# Nanobody interface with the mitochondrial 10 kDa heat shock protein

This site on the mitochondrial 10 kDa heat shock protein mixes small hydrophobic side chains with exposed backbone and long, positively charged lysines and arginine. A binder has to cover the greasy parts without burying polar groups that have no partner. The binder here is a nanobody (VHH) of 118 residues.

Target sequence: MATKLKSAKSIVPLLDRILVQRIKADTKTASGIFLPEKSVEKLSEGRVISVGKGGYNKEGKLAQPSVAVGDRVLLPAYGGSNIKVGEEEYSLYRDHELLAIIKE

Starting nanobody: QVQLQESGGGLVQPGGSLRLSCAASGSTFSIYAMGWYRQVPGKERELVATIDVNDVTQFADSARGRFTISRGNAKNTVYLQMNNLKPEDTAVYYCWSLHADNADRDTWGQGTQVTVSS

Here is the predicted structure of the unmutated complex.
């Protein structure tokens, strides 16, 4: 049980960490032809699934995360700690590593 | 599929309190967070409060300190306790749930009207 993740619900981000579900890029054309990795955007998008309680600022106060659960975010090309649960890809980032909230 | 049923909206005087309830039914295992958004006509729907499965909460600045969010013992019901209500809190309040394990990202309730009038 504790050594196998059945769900990302078991991942509780600490401090200013943000758990993001990675949004899979479409790597196929309309004809089903596989796109080379070179053609795929280096930056990824994700959906915020859970957030830590926040990080402490220089004054020792708890600073709230910059993102909320449900936000769509732009992810950096590098960094993060990747976690696969079933067929879904998740990543943990520090709050400051996220690049942007993508508004609909 | 998940269905959300809100209750508890109504008319209240400034400074008053209301408690909104939202019950989720159906495939509730897929829920990672629940919460409340609100919408004033002509404006975009905005976050009010959320609670995840580990009881980590988030609040809009306008709600912080006046509203609390909690989960019922059955885990599929969430409550929004709204205290010290102001006219600017007047809106349609929507229950919301977040899903991470399927193609449907969010589920929304039908909304319940909250009116704070002098």
């Amino acid at each position: 049980m504790a050594t196998k993740l059945k769900s990302a619900k078991s991942i509780v981000p600490l401090l200013d960490r943000i758990l993001v579900q990675r949004i899979k890029a479409d790597t196929k054309t309309a004809s089903g032809i596989f796109l080379p990795e070179k053609s795929v955007e280096k930056l990824s998008e994700g959906r915020v699934i859970s957030v830590g309680k926040g990080g402490y600022n220089k004054e020792g106060k708890l600073a709230q995360p910059s993102v909320a659960v449900g936000d769509r975010v732009l992810l950096p090309a590098y960094g993060g700690s990747n976690i696969k649960v079933g067929e879904e890809e998740y990543s943990l980032y520090r709050d400051h590593e996220l690049l942007a909230i993508i508004k609909e | 599929q998940v269905q959300l049923q809100e209750s508890g909206g109504g008319l209240v005087q400034p400074g008053g309190s209301l408690r909104l309830s939202c019950a989720a039914s159906g495939s509730t295992f897929s829920i990672y967070a629940m919460g409340w958004y609100r919408q004033v006509p002509g404006k975009e729907r905005e976050l009010v409060a959320t609670i995840d499965v580990n009881d980590v909460t988030q609040f809009a600045d306008s709600a912080r300190g006046r509203f609390t969010i909690s989960r019922g013992n059955a885990k599929n019901t969430v409550y929004l306790q709204m205290n010290n209500l102001k006219p600017e809190d007047t809106a349609v309040y929507y229950c919301w749930s977040l899903h991470a394990d399927n193609a449907d990202r969010d589920t929304w309730g039908q909304g319940t009207q909250v009116t704070v009038s002098s």

Nothing here is measured: the structures are predictions, and each statement about binding is computed from their interfaces. Numbering is sequential along each chain, with no antibody scheme. All substitutions are in the nanobody, and each variant is compared with the parent sequence, the best design up to that point.

## The loops around target K9 and V69

I31->W + T50->K is predicted to diminish binding sharply. In CDR1, W31 keeps the backbone hydrogen bond to target K9, so the large ring adds no new contact. In CDR2, K50 replaces contact with target V69 by a hydrogen bond to its backbone. The pose shifts, and despite new contacts elsewhere, nanobody F29 loses its bond to target K9 and nanobody Y32 its bond to target S7.

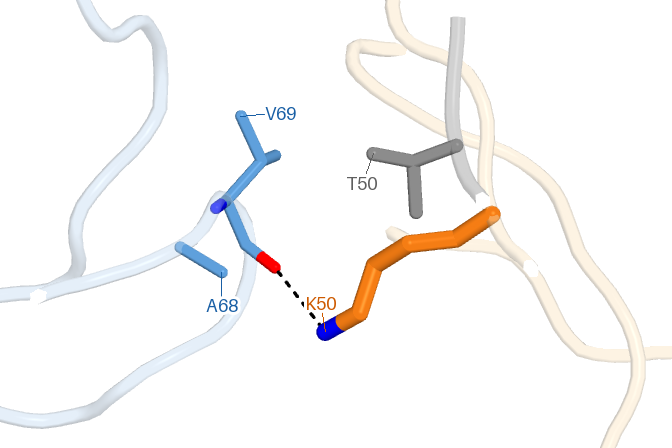
T50->K beside target A68 and V69, with the old side chain in gray, the new one in orange and target residues in blue. Dashes in these pictures mark polar contacts in a single prediction; a bond that most other predictions lack is treated as absent in the text.

For Y32->D + A33->D, the predicted effect is strongly negative. In the parent, Y32 hydrogen-bonds to target S7 and lies against A8, K9 and I49, while A33 touches target V69. The variant cannot be placed reliably. Adjacent carboxylates probably suit this largely nonpolar surface poorly.

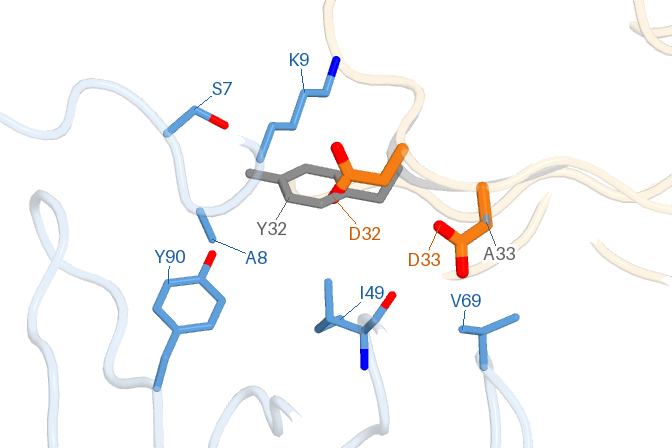
Y32->D + A33->D, laid onto the parent's pose, with target S7, A8, K9, I49 and V69.

Q58->M + A100->Y + R105->T is predicted to be very harmful, and its position on the target is uncertain. Methionine cannot reproduce the hydrogen bonds from the Q58 side chain to the backbone of target V67 and V69. However, CDR3 changes too, where A100 touches target Q21 and I49 and R105 lies against target R47, so the cause is unresolved.

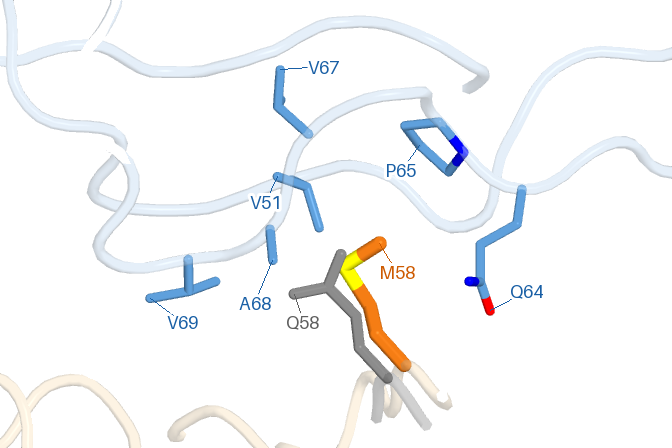
Q58->M near target V51, V67, A68 and V69.

## CDR2 and the surface from target V51 to A68

N54->H + V56->I + Q58->W is predicted to boost binding. H54 retains contact with target V12 and adds a hydrogen bond to the backbone of K9. I56 rests against target K53, which valine only grazes. W58 gives up the glutamine's hydrogen bonds but lays its ring against target Q64 and A68, and the backbone of neighboring F59 now bonds to Q64. Broader coverage plausibly explains the gain, though no substitution is isolated. This variant becomes the parent sequence.

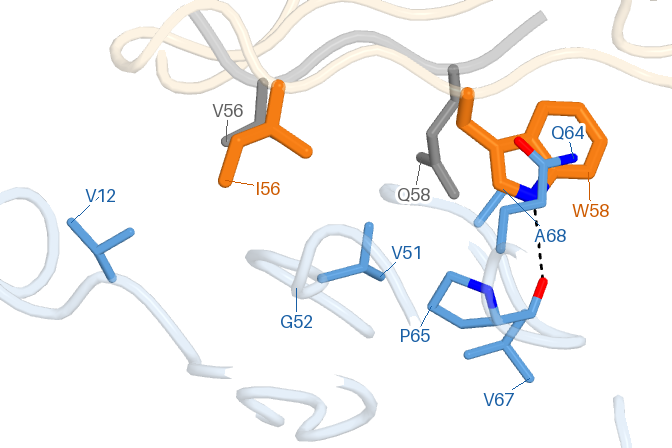
Q58->W + V56->I with target V12, V51, G52, Q64 and A68.

The predicted effect of I56->D + A103->T + D106->E is strongly negative, with no dependable placement. In the parent, I56 touches target K53, A103 fits against target Q21 and R47, and D106 forms a salt bridge with R47. Aspartate might seem a good partner for a lysine, but it removes nonpolar surface. Either CDR3 substitution could also be responsible.

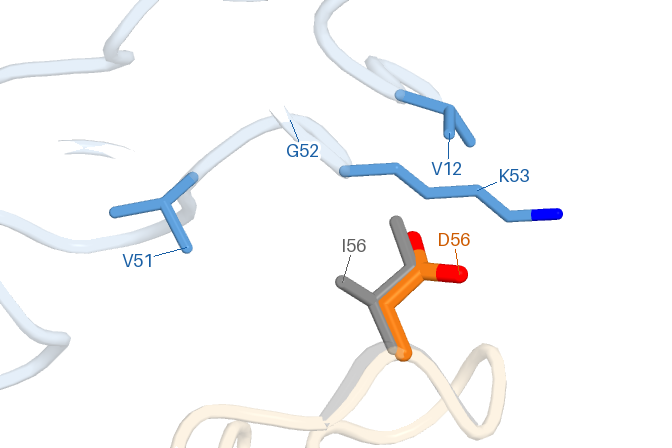
I56->D, laid onto the parent's pose, near target V51, G52 and K53.

I56->W + F59->N + D104->E is predicted to diminish binding greatly. W56 touches target V12 as well as K53, and N59 preserves the backbone bond to target Q64. E104 loses the aspartate's faint contact with target R47. These modest contact changes do not explain so large a drop.

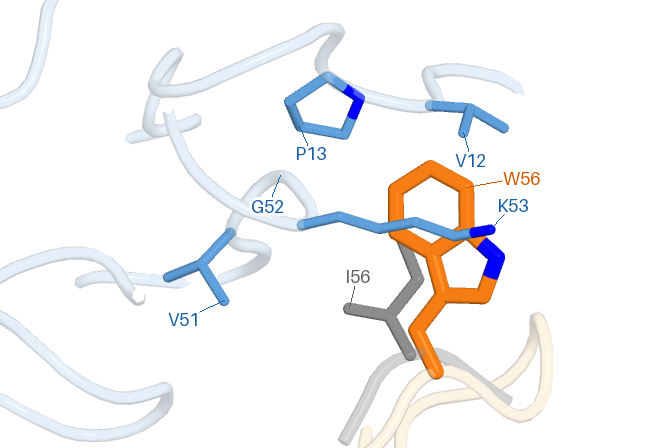
I56->W beside target V12, V51, G52 and K53.

## CDR3 beside target R47

F29->L + L98->R is predicted to be very harmful. L29 keeps the backbone bond to target K9. In CDR3, leucine's contacts with target I49 and V69 give way to an arginine against target G70 and the like-charged R47, and the salt bridge from nanobody D106 to R47 disappears. Lost hydrophobic contact and repulsion are both plausible costs.

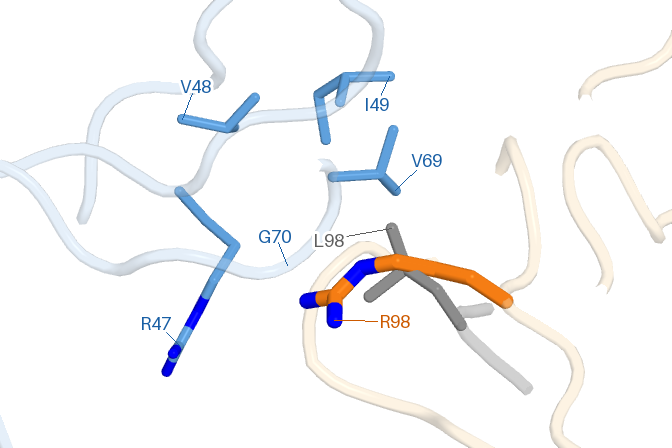
L98->R among target R47, I49, V69 and G70.

For D52->T + D106->K, the predicted effect is positive. T52, like the aspartate, only brushes target S50 and V51, and now V69 too. K106 gives up the salt bridge with target R47 and sits near that positive charge, but pairs with target E104. Nanobody I56 also spreads onto target V51 and G52. The gain may come from the new pairing or from removing a charge in CDR2. Both substitutions are carried forward.

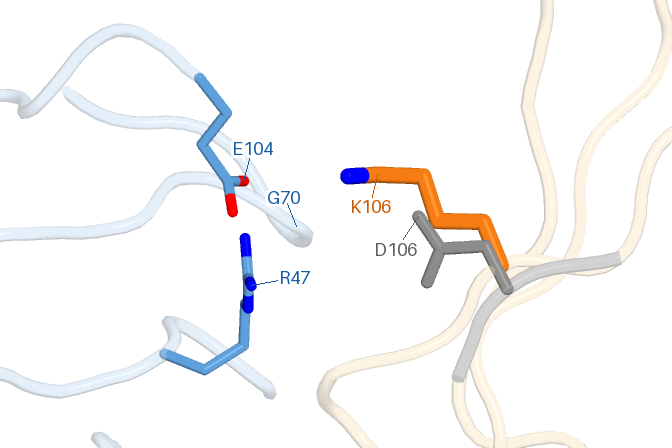
D106->K with target R47, G70 and E104.

## Contacts at target K9, K53 and I49

S30->F + T50->N + H54->L is predicted to diminish binding severely. F30 makes fuller contact with target K9 than serine does, and N50 bonds to the backbone of target V69. L54 still touches target V12 but cannot make the histidine's hydrogen bond to the K9 backbone. Nanobody F29 and I31 lose their backbone bonds to K9 as well, suggesting that added bulk is a poor exchange for this polar network.

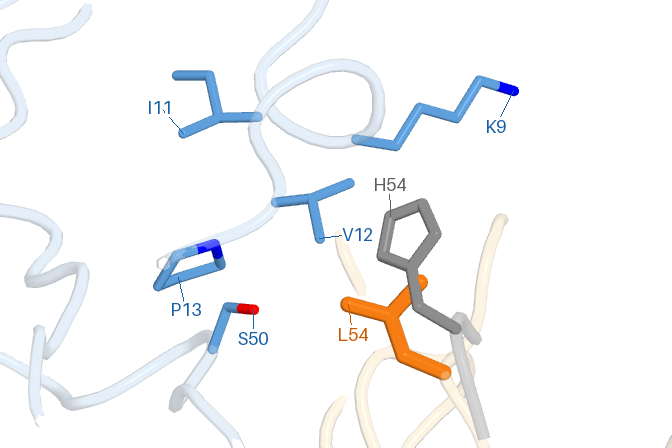
H54->L near target K9, I11 and V12.

I56->Y + D104->L has a strongly negative predicted effect. Y56 reaches target V12 and keeps G52 and K53, but leaves V51. L104 trades a salt bridge with target R47, present in this parent, for contact with target I23. Nanobody W58, W96 and K106 also lose contacts, so the disturbance extends beyond the substituted sites.

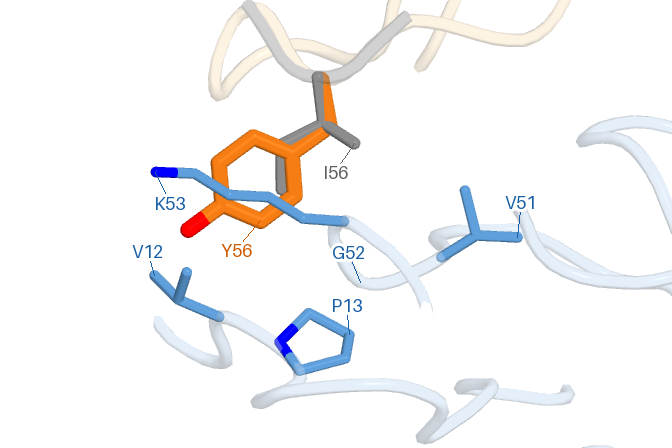
I56->Y with target V12, V51, G52 and K53.

L98->P + A103->V + D104->L is predicted to be very harmful. P98 touches target V69 in place of I49, and proline may also constrain CDR3. V103 reproduces the alanine's contacts with target Q21 and R47. L104 forfeits the salt bridge and only skims R47. The losses at positions 98 and 104 seem the likelier causes.

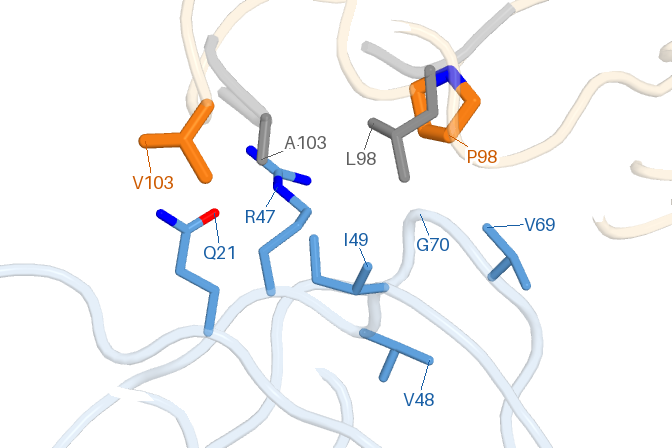
A103->V + L98->P near target Q21, R47, I49 and V69.

T28->N + Y32->V + A100->I is predicted to be helpful. Position 28 has no lasting target contact before or after. V32 retains contact with target K9 but loses those the tyrosine makes with A8 and I49. I100 reaches target K9 and Y90, where alanine has no stable partner in the parent. The smaller residue at 32 may leave room for the larger one at 100. Nanobody D104 and K106 lose their salt bridges, with D104 now bonding to target R47 through its backbone. This variant becomes the parent sequence.

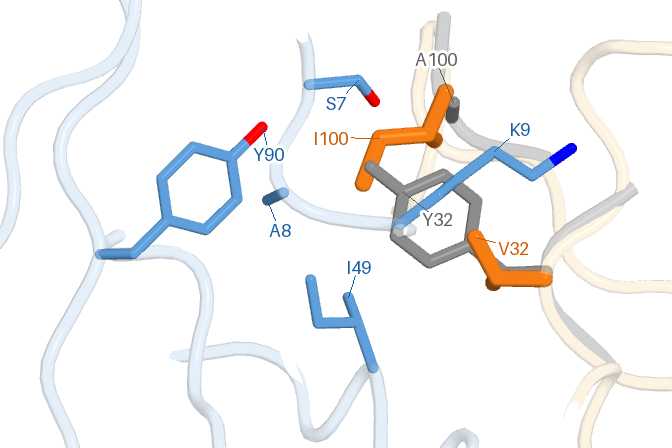
Y32->V + A100->I with target A8, K9, I49 and Y90.

## CDR2 and CDR3 across the target's strands

With F59->H + L98->R, the predicted effect is strongly negative and the complex has no trustworthy arrangement. F59 bonds to target Q64 through its backbone, which histidine could also do. Arginine at 98 again replaces the leucine that covers target I49, making it the likelier culprit, though it is never tested alone.

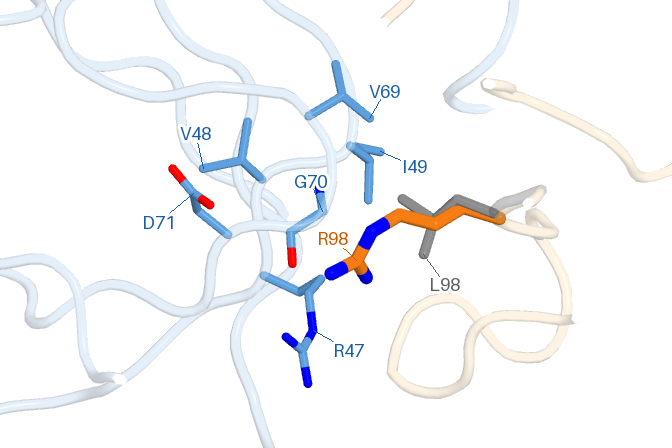
L98->R, laid onto the parent's pose, near target R47, I49 and V69.

T52->E + L98->I + D104->T is predicted to diminish binding heavily. E52 turns glancing contacts into hydrogen bonds with target S50 and the V51 backbone. I98 still touches target I49, and T104 keeps the backbone bond to target R47 while reaching I23. Nanobody W58, however, loses its hydrogen bond and nonpolar contact with target V67. That loss, or the cost of partly burying a glutamate, may outweigh the additions.

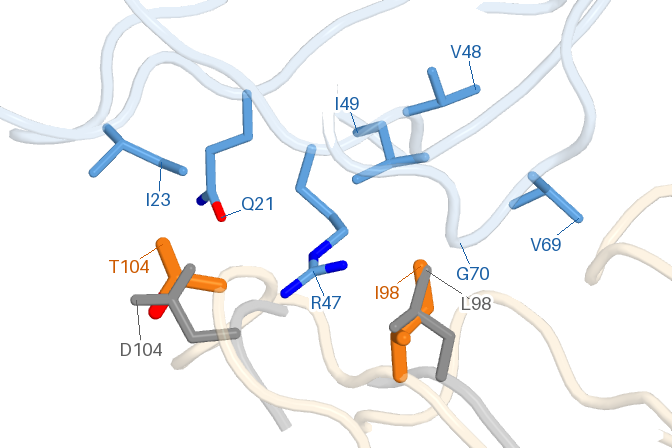
L98->I + D104->T with target I23, R47 and I49.

I56->V + W58->Q + I100->P is predicted to be very harmful. V56 keeps target K53 but no longer reaches V51 and G52. Q58 recovers its starting hydrogen bonds to the backbone of target V67 and V69, but lacks the ring's coverage of Q64 and V67. P100 exchanges contact with target K9 and Y90 for a backbone bond to Q21. Each side chain shrinks, so reduced coverage is a reasonable explanation.

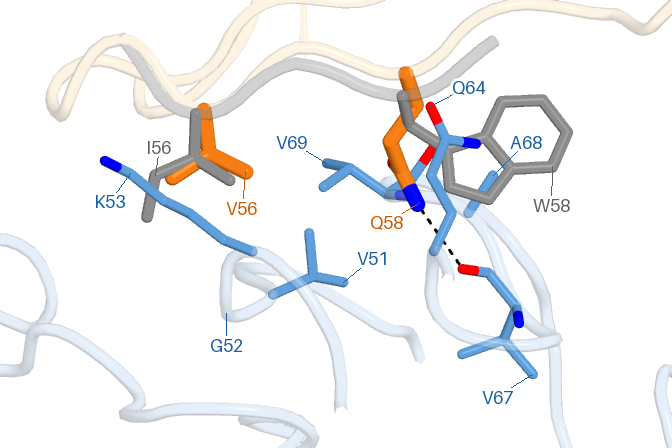
W58->Q + I56->V with target V51, G52, K53, Q64, V67 and A68.

The predicted effect of A33->V + T50->P + D104->E is strongly negative, and no reliable binding position emerges. In the parent, A33 sits against target V69, T50 lies at the edge of that contact, and the D104 backbone bonds to target R47. Valine may crowd V69, or proline may distort the nanobody strand leading into CDR2.

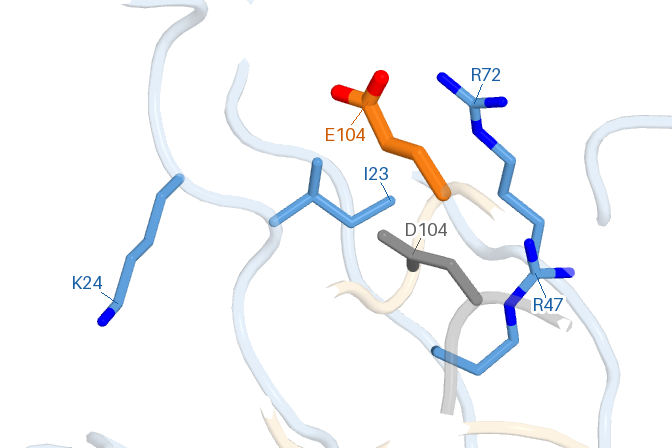
D104->E near target I23, K24, R47 and R72.

I100->Y + A103->P is predicted to be harmless, leaving binding about the same. Y100 lies along target S7, A8 and K9 and lets go of Y90. P103 loses the backbone bond to target R47 but touches Q21, R47 and I49. Nanobody D104 regains its salt bridge, while I31 loses its bond to target K9. Gains and losses appear to balance, and the parent sequence is retained.

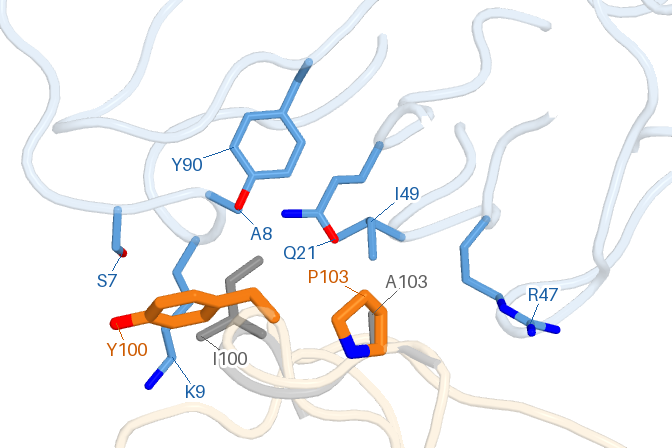
I100->Y + A103->P with target S7, A8, K9, Q21, R47, I49 and Y90.

## The whole interface

The best design carries T28->N + Y32->V + D52->T + N54->H + V56->I + Q58->W + A100->I + D106->K. Its modelled interface is confident, and it is predicted to bind far better than the starting nanobody.

Final nanobody: QVQLQESGGGLVQPGGSLRLSCAASGSNFSIVAMGWYRQVPGKERELVATITVHDITWFADSARGRFTISRGNAKNTVYLQMNNLKPEDTAVYYCWSLHIDNADRKTWGQGTQVTVSS

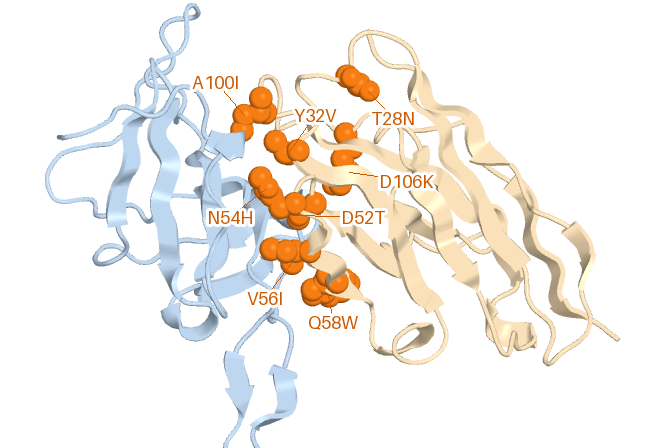
The final complex, with the target in pale blue, the nanobody in pale orange and side chains that differ from the start as orange spheres.

The predictions favor nonpolar coverage supported by backbone hydrogen bonds, although every variant combines substitutions and single-position preferences remain inferences. Target K9 is a hub: it bonds to the backbone of nanobody F29 and I31, its own backbone bonds to H54, and V32 and I100 lie against it. In CDR2, the favored design has a mid-sized aliphatic side chain at 56 over target V51 to K53, and tryptophan at 58 over target Q64, V67 and A68. Nanobody A33 and W96 cover target V69, and L98 covers target I49.

Near target R47, the predictions favor keeping nanobody D104 and allow alanine or proline at 103. Lysine at 106, against target G70, is compatible with the nearby positive charge, so a salt bridge to R47 appears dispensable.

The substitutions to avoid, on this evidence, are acidic residues at 32 and 33, aspartate or large aromatics at 56, arginine at 98, and the tested replacements for T50, L98 and D104. All occur only in variants predicted to bind much worse, even where they add contacts of their own.